# A nanobody on the helical face of a bacterial DUF465 domain-containing protein

The nanobody covers a helical surface of its target, a DUF465 domain-containing protein from bacteria. Two stretches of the target chain form that surface. It is a mixed patch: greasy side chains sit among acidic, basic and amide-bearing ones, so a binder has to offer both hydrophobic cover and matching polar groups.

Target sequence: MSIRYLAQELYQAERKVEHLEKELAALGTQPAAARVQLEADLLLAKKARQHYKALLDAKKSPPPWRTGFHS

Starting nanobody: QVQLQESGGGLVQAGGSLRLSCAASGRSISNFSVGWYRQAPGKERELVATISDVGFTYYADSVRGRFTIARDNAKNTVYLQMNSLNPEDTAVYYCNARNIGYGGGGYGNYWGQGTQVTVSS

Computed backbone of the complex, before any changes:
């Protein structure tokens, strides 16, 4: 999985989080099916953000034996 | 457009199990979030479980540990396995597929017609 792919997935997850937080703020505090749906979507977007950030961070700091393998 | 068809509902005794299916047609829902909602008589529709396009899941507290949501993108279908059912699970169960437009594809929010689940004591 490339750094470019992971960075793209992280960016998309971050944009989802920002969008969903704005939608929730605009909805207010009224309980509704739409609010529950947005809260669940936000939780899942935050999970994706954390997941791709962790994978990207691991990719940017490879084990020493991998950096000296080739050429 | 996307059409969603729920199936697998029915009458079951308390302690029993059911597996609901939400089959999508029209186009792939592999990049959609898909959720199961339920509505009992006299109550508001509530979220039961949802699964993201990349497989992250969320469960309502009332069903956590008893229900499992899973997706099979090859069949364009999402499942809800319901174990240890009790009479409070009696409701019409609806499938919802949502795409908010990020990551490609068009915006969409689709609902199925619902399937009845009745749990007798």
């Amino acid at each position: 999985m490339s750094i470019r792919y992971l960075a793209q997935e992280l960016y998309q997850a971050e944009r989802k989080v920002e969008h969903l937080e704005k939608e929730l703020a605009a909805l207010g505090t009224q309980p509704a099916a739409a609010r529950v749906q947005l809260e669940a979507d936000l939780l899942l977007a935050k999970k994706a953000r954390q997941h791709y950030k962790a994978l990207l961070d691991a990719k940017k700091s490879p084990p020493p034996w991998r950096t000296g393998f080739h050429s | 457009q996307v059409q969603l068809q729920e199936s697998g509902g029915g009458l079951v005794q308390a302690g029993g199990s059911l597996r609901l299916s939400c089959a999508a047609s029209g186009r792939s829902i592999s990049n959609f979030s898909v959720g199961w909602y339920r509505q009992a008589p006299g109550k508001e529709r509530e979220l039961v479980a949802t699964i993201s396009d990349v497989g992250f899941t969320y469960y309502a507290d009332s069903v956590r540990g008893r229900f499992t949501i899973a997706r099979d993108n090859a069949k364009n279908t999402v499942y809800l396995q319901m174990n240890s059912l009790n009479p409070e699970d009696t409701a019409v169960y609806y499938c919802n597929a949502r795409n908010i437009g990020y990551g490609g594809g068009g915006y969409g929010n689709y609902w199925g017609q619902g399937t009845q689940v009745t749990v007798s004591s």

Residues are numbered sequentially along each chain. In the starting design, the binder's CDR2 lay over the second stretch. T50 and S52 rested on the target's L44, F56 covered K47, A48 and H51, and Y58 met L43. The backbone of T57 hydrogen-bonded to K47, and D53 reached the first stretch to form a salt bridge with K16. From CDR3, R98 paired with the target's D41 and, like N96, hydrogen-bonded to its Q37. I100 touched L20, and Y102 lay over R15, K16 and H19. Two framework residues, Y37 and L47, met the target's Q37 and V36.

Structures and binding changes alike came from computer predictions of the interface, not from measurements. Each step compares a variant with the template, the running best design.

## Step 1: V54W

This replacement was in CDR2, where the binder's V54 only grazed the target's Y52. It was predicted to boost binding, and W54 was carried into the template. The new side chain hydrogen-bonded to the target's E9 and spread over A13, K16, A45, A48 and Y52, while the binder's Y102 let go of K16. The likely reason is size: a broad aromatic ring can cover far more surface than valine.

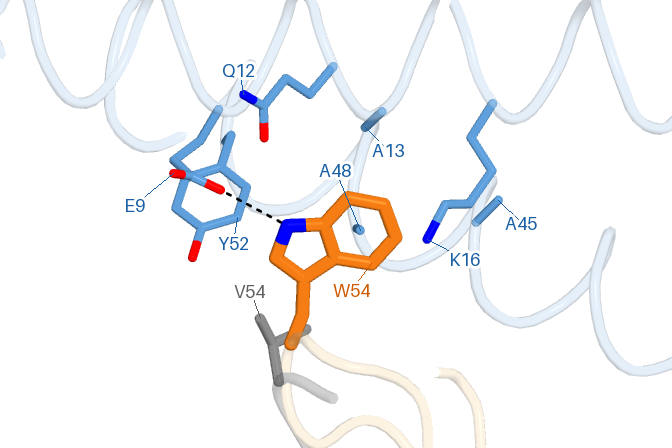
V54W, with the old side chain in gray, the new one in orange and the target's E9, Q12, A13, K16, A45, A48 and Y52 in blue. Only one of the repeated predictions is pictured each time, with dashes for its possible hydrogen bonds; the text counts only contacts that most of the models share.

## Step 2: Y102Q

In CDR3, the template's Y102 rested on the target's R15. Its replacement by glutamine was predicted to leave binding about level, so the template kept Y102. Q102 made only slight contact with the target's Q12. The tyrosine ring probably contributed little here, since losing it cost nothing noticeable.

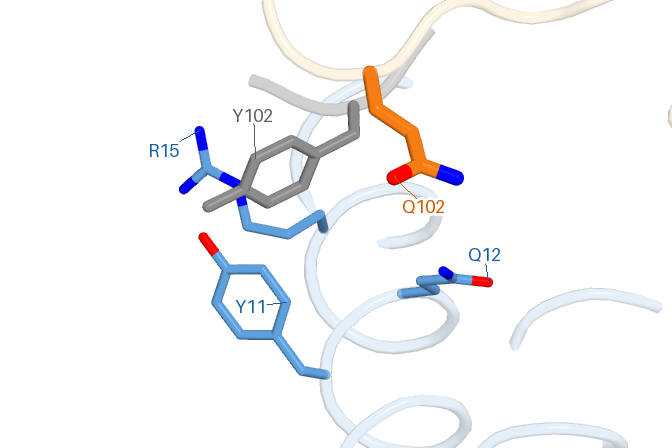
Y102Q beside the target's Y11, Q12 and R15.

## Step 3: W54D, T57P and Y107E

Three replacements came together. W54 held the contacts gained in step 1, T57 brushed the target's L44 and K47, and Y107, in CDR3, had no steady contact. The trio was predicted to diminish binding severely, and the template stood. The model could not place this variant reliably, so there are no new contacts to interpret. Exchanging a large aromatic for a small acid at 54 may have contributed, but the three effects cannot be separated.

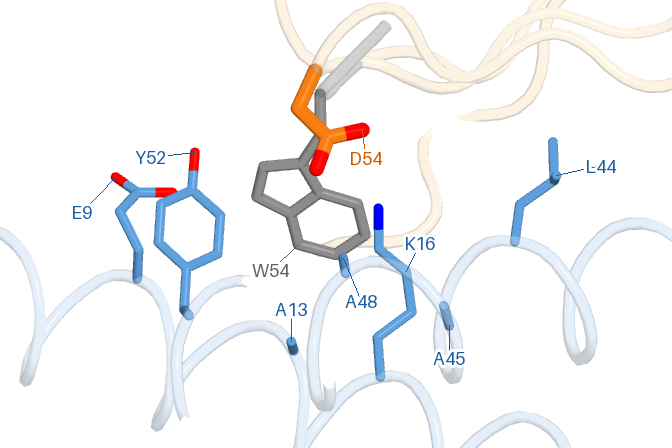
W54D, laid onto the earlier design's pose, near the target's E9, A13, K16, L44, A45, A48 and Y52.

## Step 4: Y102L

The template's Y102, still resting on the target's R15, was replaced by leucine. Predicted binding hardly moved, and Y102 stayed. L102 touched R15, K16 and H19, more of the target than tyrosine had. A greasy side chain may gain little among such polar neighbors.

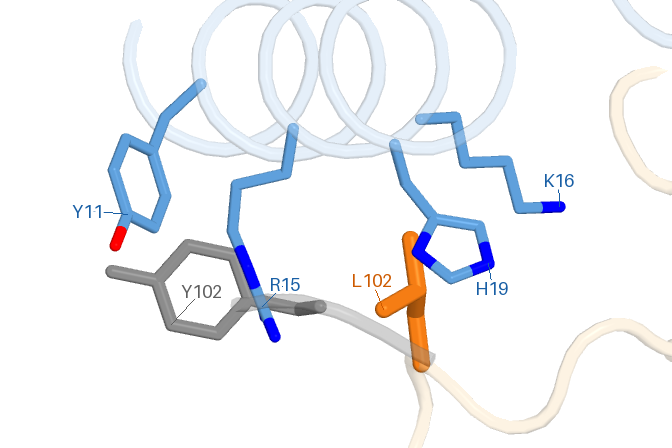
Y102L beside the target's Y11, R15, K16 and H19.

## Step 5: S52D, W54V and R98Y

This step combined two CDR2 replacements with one in CDR3. S52 sat against the target's L44, W54 spanned E9 to Y52, and R98 lay on Q37 and formed a salt bridge with D41. Together the replacements were predicted to diminish binding drastically, and none was kept. No dependable placement emerged. Tyrosine cannot supply the positive charge that R98 offered to D41, which may be part of the cause, but the combination hides each share.

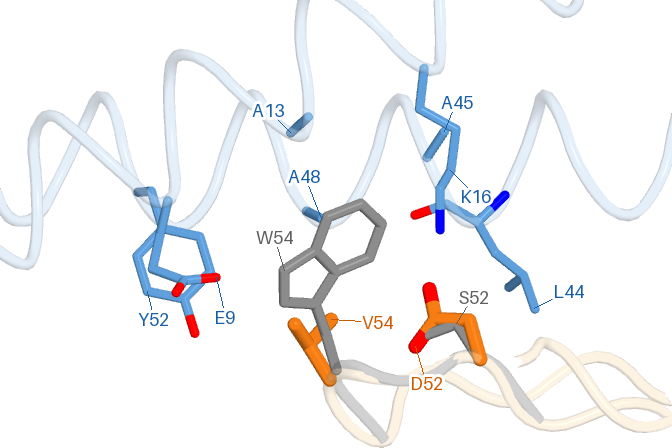
W54V and S52D, laid onto the earlier design's pose, near the target's E9, A13, K16, L44, A45, A48 and Y52.

## Step 6: W54L, Y102N and Y107G

Here W54, with its hydrogen bond to the target's E9 and its wide cover, was replaced along with Y102, which rested on R15, and Y107, which had no steady contact. The set was predicted to diminish binding, though less drastically than the previous one, and the template was unchanged. L54 kept only Y52, N102 skimmed Q12, and G107 touched nothing steadily. The binder's N109 gained a hydrogen bond to the target's Q37, but L47 lost V36 and D53 lost its salt bridge with K16. Leucine's smaller, nonpolar side chain may explain some of the loss; the other two replacements leave that unproven.

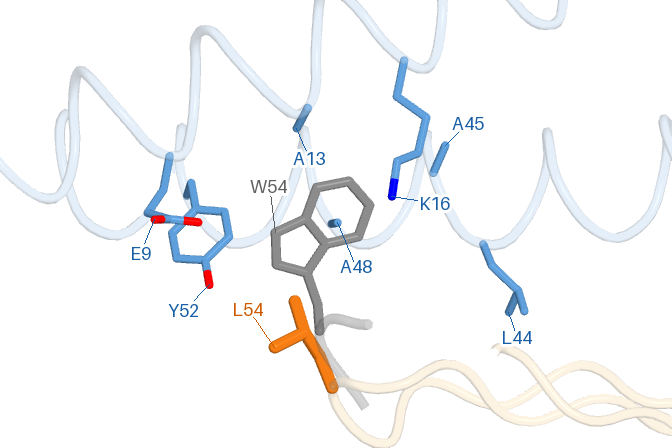
W54L near the target's E9, A13, K16, L44, A45, A48 and Y52.

## Step 7: S52A

The template's S52, in CDR2, rested on the target's L44. Replacing it with alanine, a change of one small side chain, was predicted to diminish binding heavily, so S52 remained. The variant had no trustworthy pose. Alanine lacks serine's polar hydroxyl, yet S52 had shown no hydrogen bond to the target, so the contacts do not account for so large a drop.

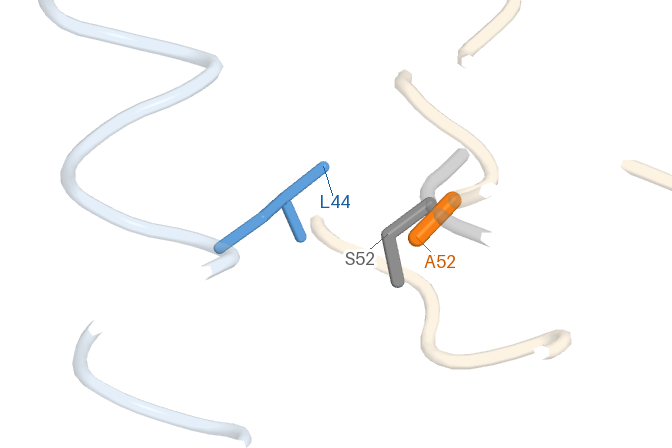
S52A beside the target's L44.

## Step 8: T50L, F56T and N96L

T50 brushed the target's A40, D41 and L44; F56 covered K47, A48 and H51; and N96, in CDR3, hydrogen-bonded to Q37. Replacing all three was predicted to diminish binding by a wide margin, and the template held. Again the model gave no reliable arrangement. Leucine cannot hydrogen-bond through its side chain as N96 did, and threonine offers less cover than phenylalanine, but neither change was isolated.

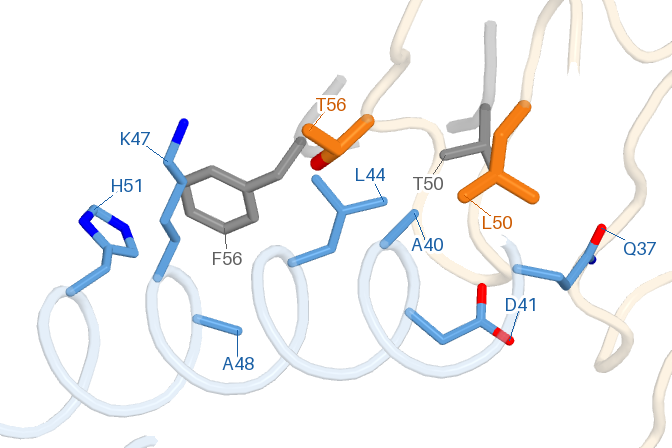
F56T and T50L near the target's Q37, A40, D41, L44, K47, A48 and H51.

## Step 9: S52N

S52, still resting on the target's L44, was this time replaced by asparagine. The change was predicted to boost binding greatly, and N52 joined W54 in the template. N52 stayed against L44 and its side chain also hydrogen-bonded to that residue's backbone. Elsewhere, W54 gained Q12 but lost A45, and the binder's Y37 came off the target's Q37. The added polar reach of asparagine is a plausible reason.

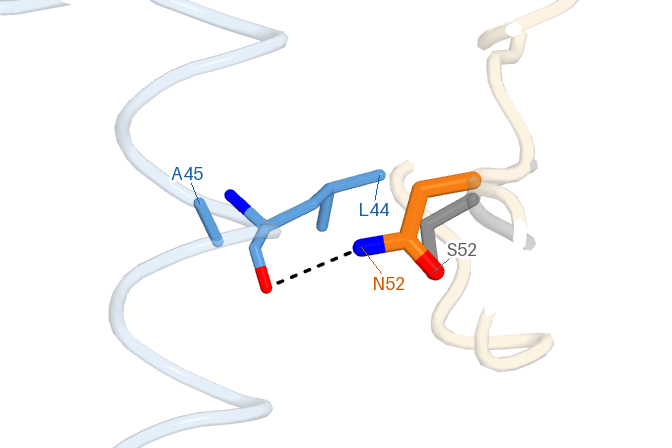
S52N beside the target's L44 and A45.

## Step 10: F56R, R98D and Y102W

In the updated template, F56 covered the target's L44, K47, A48 and H51. R98 lay on Q37 and L38, hydrogen-bonded to Q37 and paired with D41, while Y102 just reached H19. The three replacements were predicted to diminish binding profoundly, and the template stayed put. No pose could be trusted. R98D would set an acid near the acidic D41, and F56R a positive charge near K47; either could hurt, though their shares are unknown.

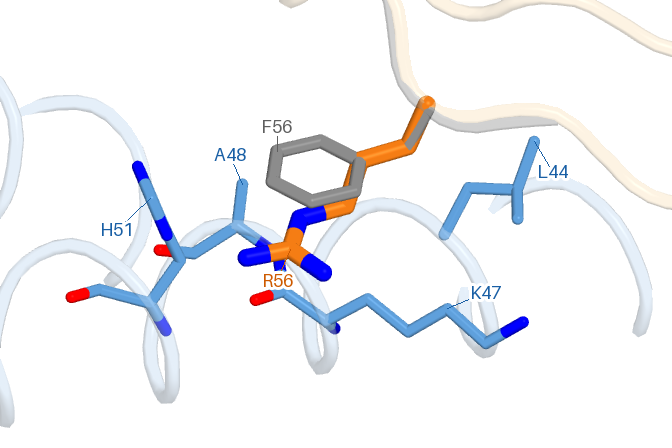
F56R, laid onto the earlier design's pose, near the target's L44, K47, A48 and H51.

## Step 11: I100L

In CDR3, I100 touched the target's K16 and L20. Its replacement by leucine was predicted to make no real difference, and I100 was retained. L100 kept both contacts and added H19. The two side chains are similar in size and equally greasy, which fits the result.

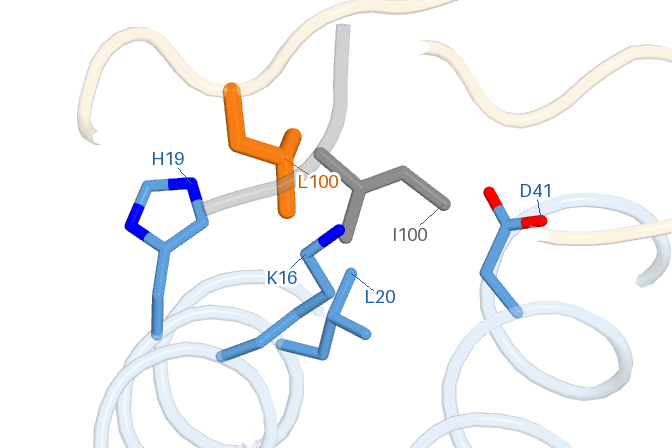
I100L near the target's K16, H19, L20 and D41.

## Step 12: Y102N

Y102, which now only skimmed the target's H19, was replaced by asparagine alone. Binding was predicted to stay about the same, so the template kept its tyrosine. N102 hydrogen-bonded to Q12 and rested on R15, and the backbone of the neighboring G101 hydrogen-bonded to H19. Why these extra contacts brought no gain is not evident from the interface.

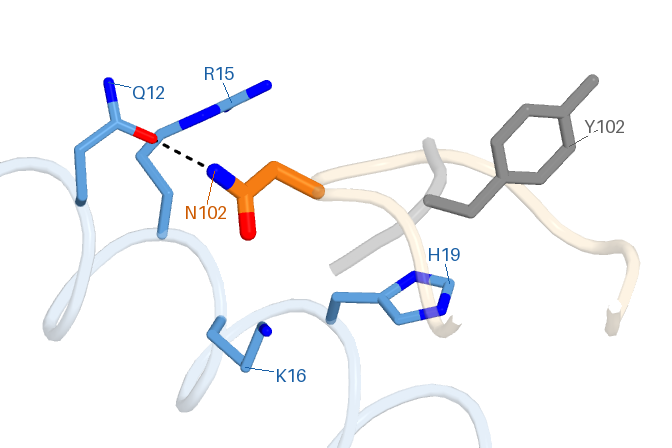
Y102N near the target's Q12, R15, K16 and H19.

## Step 13: W54K

W54 hydrogen-bonded to the target's E9 and covered Q12, A13, K16, A48 and Y52. Its replacement by lysine was predicted to diminish binding sharply, and W54 stayed. K54 formed a salt bridge with E9, but its other contacts were gone. N52 lost its hydrogen bond to the L44 backbone, and F56 exchanged L44 for Y52. One charge pair probably could not repay the lost cover, particularly with the like-charged K16 close by.

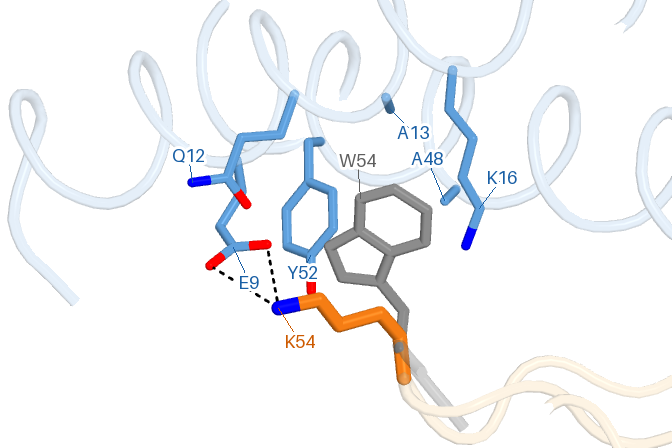
W54K near the target's E9, Q12, A13, K16, A48 and Y52.

## Step 14: W54Q

The same tryptophan, with the same contacts, was next replaced by glutamine. Predicted binding came out nearly even, and the template was not altered. Q54 hydrogen-bonded to E9, through both its side chain and its backbone, and to K16. F56 gained Y52, while N52 again lost its bond to the L44 backbone. A neutral polar side chain able to bond with both charged neighbors may have made up for the missing ring.

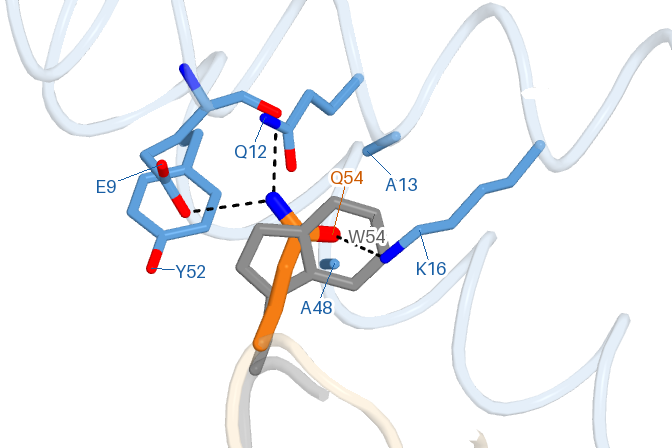
W54Q near the target's E9, Q12, A13, K16, A48 and Y52.

## Step 15: G103A

The binder's G103, in CDR3, had no steady contact with the target. Its replacement by alanine was predicted to change binding very little, and G103 stayed. A103 just met R15. So small a side chain probably adds too little contact to matter.

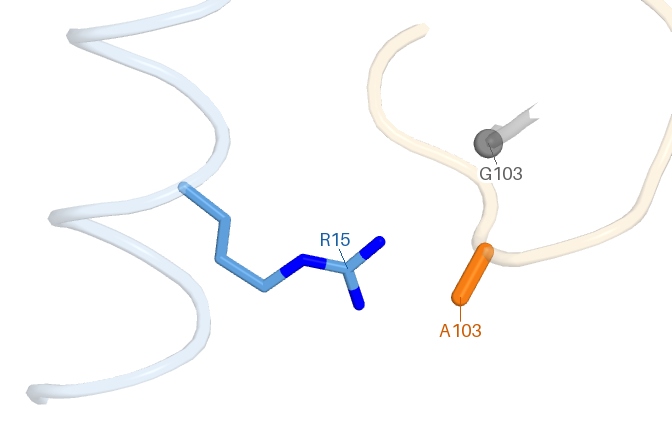
G103A beside the target's R15, with the old binder laid onto the new pose.

## Step 16: Y102Q, G103R and N109D

Three CDR3 replacements came together. Y102 skimmed the target's H19, G103 touched nothing steadily, and N109 hydrogen-bonded to Q37. The set was predicted to boost binding, and all three entered the template beside N52 and W54. R103 formed a salt bridge with E9 and lay on Q12, and Q102 rested on K16. D109 lost the bond to Q37, the binder's Y37 returned to that residue, and I100 left L20. The opposite charges of R103 and E9 offer a likely reason, but G103R was never isolated.

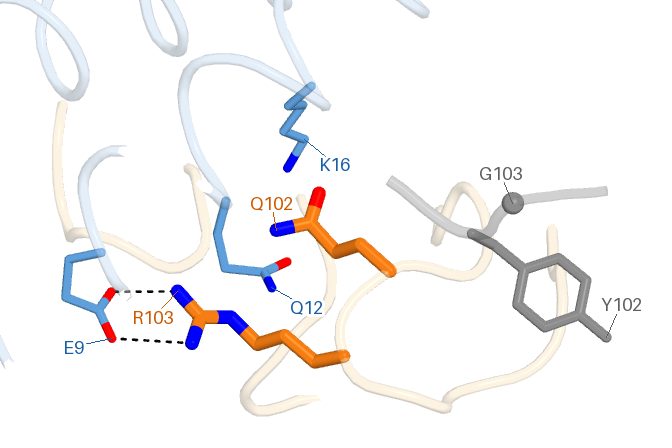
Y102Q and G103R near the target's E9, Q12 and K16, with the old binder laid onto the new pose.

## Step 17: F56N

F56 covered the target's L44, K47, A48 and H51. Its replacement by asparagine, made alone, was predicted to diminish binding very strongly, so F56 stayed. The model settled on no credible pose. A smaller, polar side chain is probably a poor substitute for an aromatic ring over this partly greasy patch.

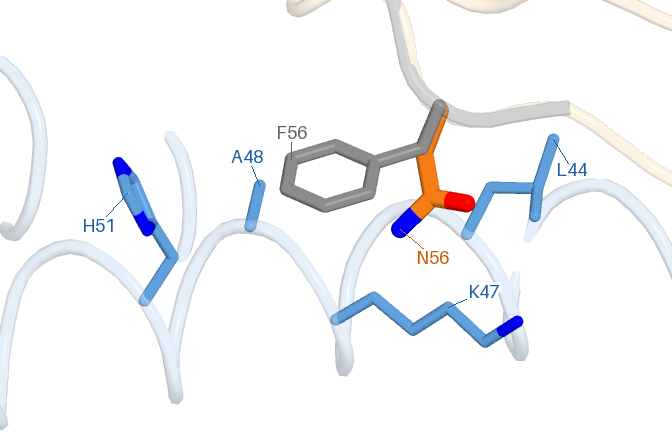
F56N, laid onto the earlier design's pose, near the target's L44, K47, A48 and H51.

## Step 18: T57F, R98N and I100W

T57 brushed the target's L44 and K47, R98 lay on Q37 and paired with D41, and I100 rested on K16 and H19. Replacing all three was predicted to diminish binding massively, and the template was kept. F57 touched no more than T57 had, N98 only skimmed Q37 and D41, and W100 moved onto A34, Q37 and L38. Q102 lost K16, and R103 lost its salt bridge with E9. New hydrogen bonds from N96 to Q37 and from the G101 backbone to H19 did not compensate. Losing the charge at 98 is one likely factor among three.

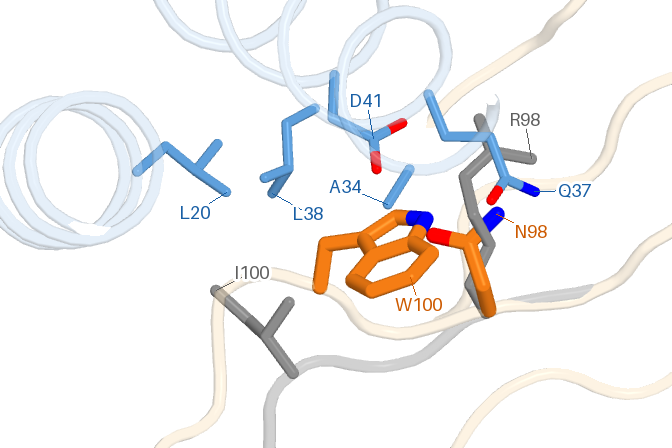
I100W and R98N near the target's L20, A34, Q37, L38 and D41, with the old binder laid onto the new pose.

## The best design

The best design was the template from step 16, carrying S52N, V54W, Y102Q, G103R and N109D. Its binding was predicted to be far stronger than the starting nanobody's.

Final nanobody: QVQLQESGGGLVQAGGSLRLSCAASGRSISNFSVGWYRQAPGKERELVATINDWGFTYYADSVRGRFTIARDNAKNTVYLQMNSLNPEDTAVYYCNARNIGQRGGGYGDYWGQGTQVTVSS

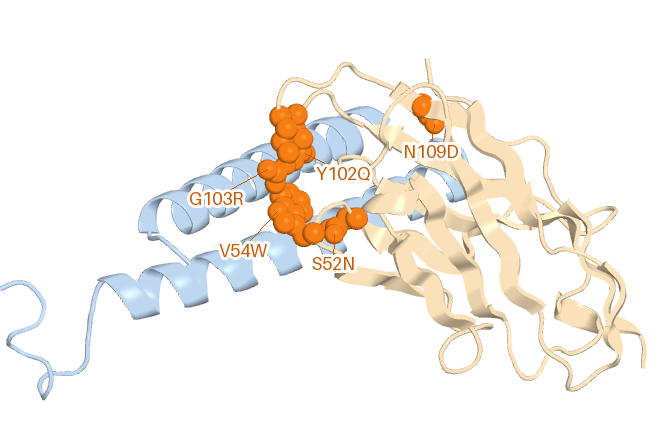
The whole final complex, with the target in pale blue, the binder in pale orange and the side chains that differ from the start as orange spheres.

## What this target wants from a binder

The predictions favor a CDR2 that combines aromatic cover with a well-placed amide. At 56, they favor phenylalanine over the target's L44, K47, A48 and H51; asparagine alone was heavily penalized there, and threonine and arginine failed in combinations. At 52, asparagine was the clear preference and alanine a poor choice, while aspartate appeared only in a failed combination. The hydrogen bond to the L44 backbone may help, but glutamine at 54 held its level without it.

Position 54 favors broad tryptophan or hydrogen-bonding glutamine near E9 and K16. Lysine is best avoided, even though it can pair with E9. Aspartate, valine and leucine fared badly there only alongside other changes.

In CDR3, the case for arginine at 98, facing the acidic D41, is suggestive: every replacement there came with others, and every such set did far worse. Position 100 accepts isoleucine or leucine, while tryptophan is doubtful. Position 102 is tolerant, with glutamine, leucine and asparagine each matching tyrosine when changed alone. Arginine at 103 is a promising partner for E9, though its benefit was never separated from its two companions. D53, which pairs with K16 in the final design, was never varied, so keeping it is simply the cautious choice.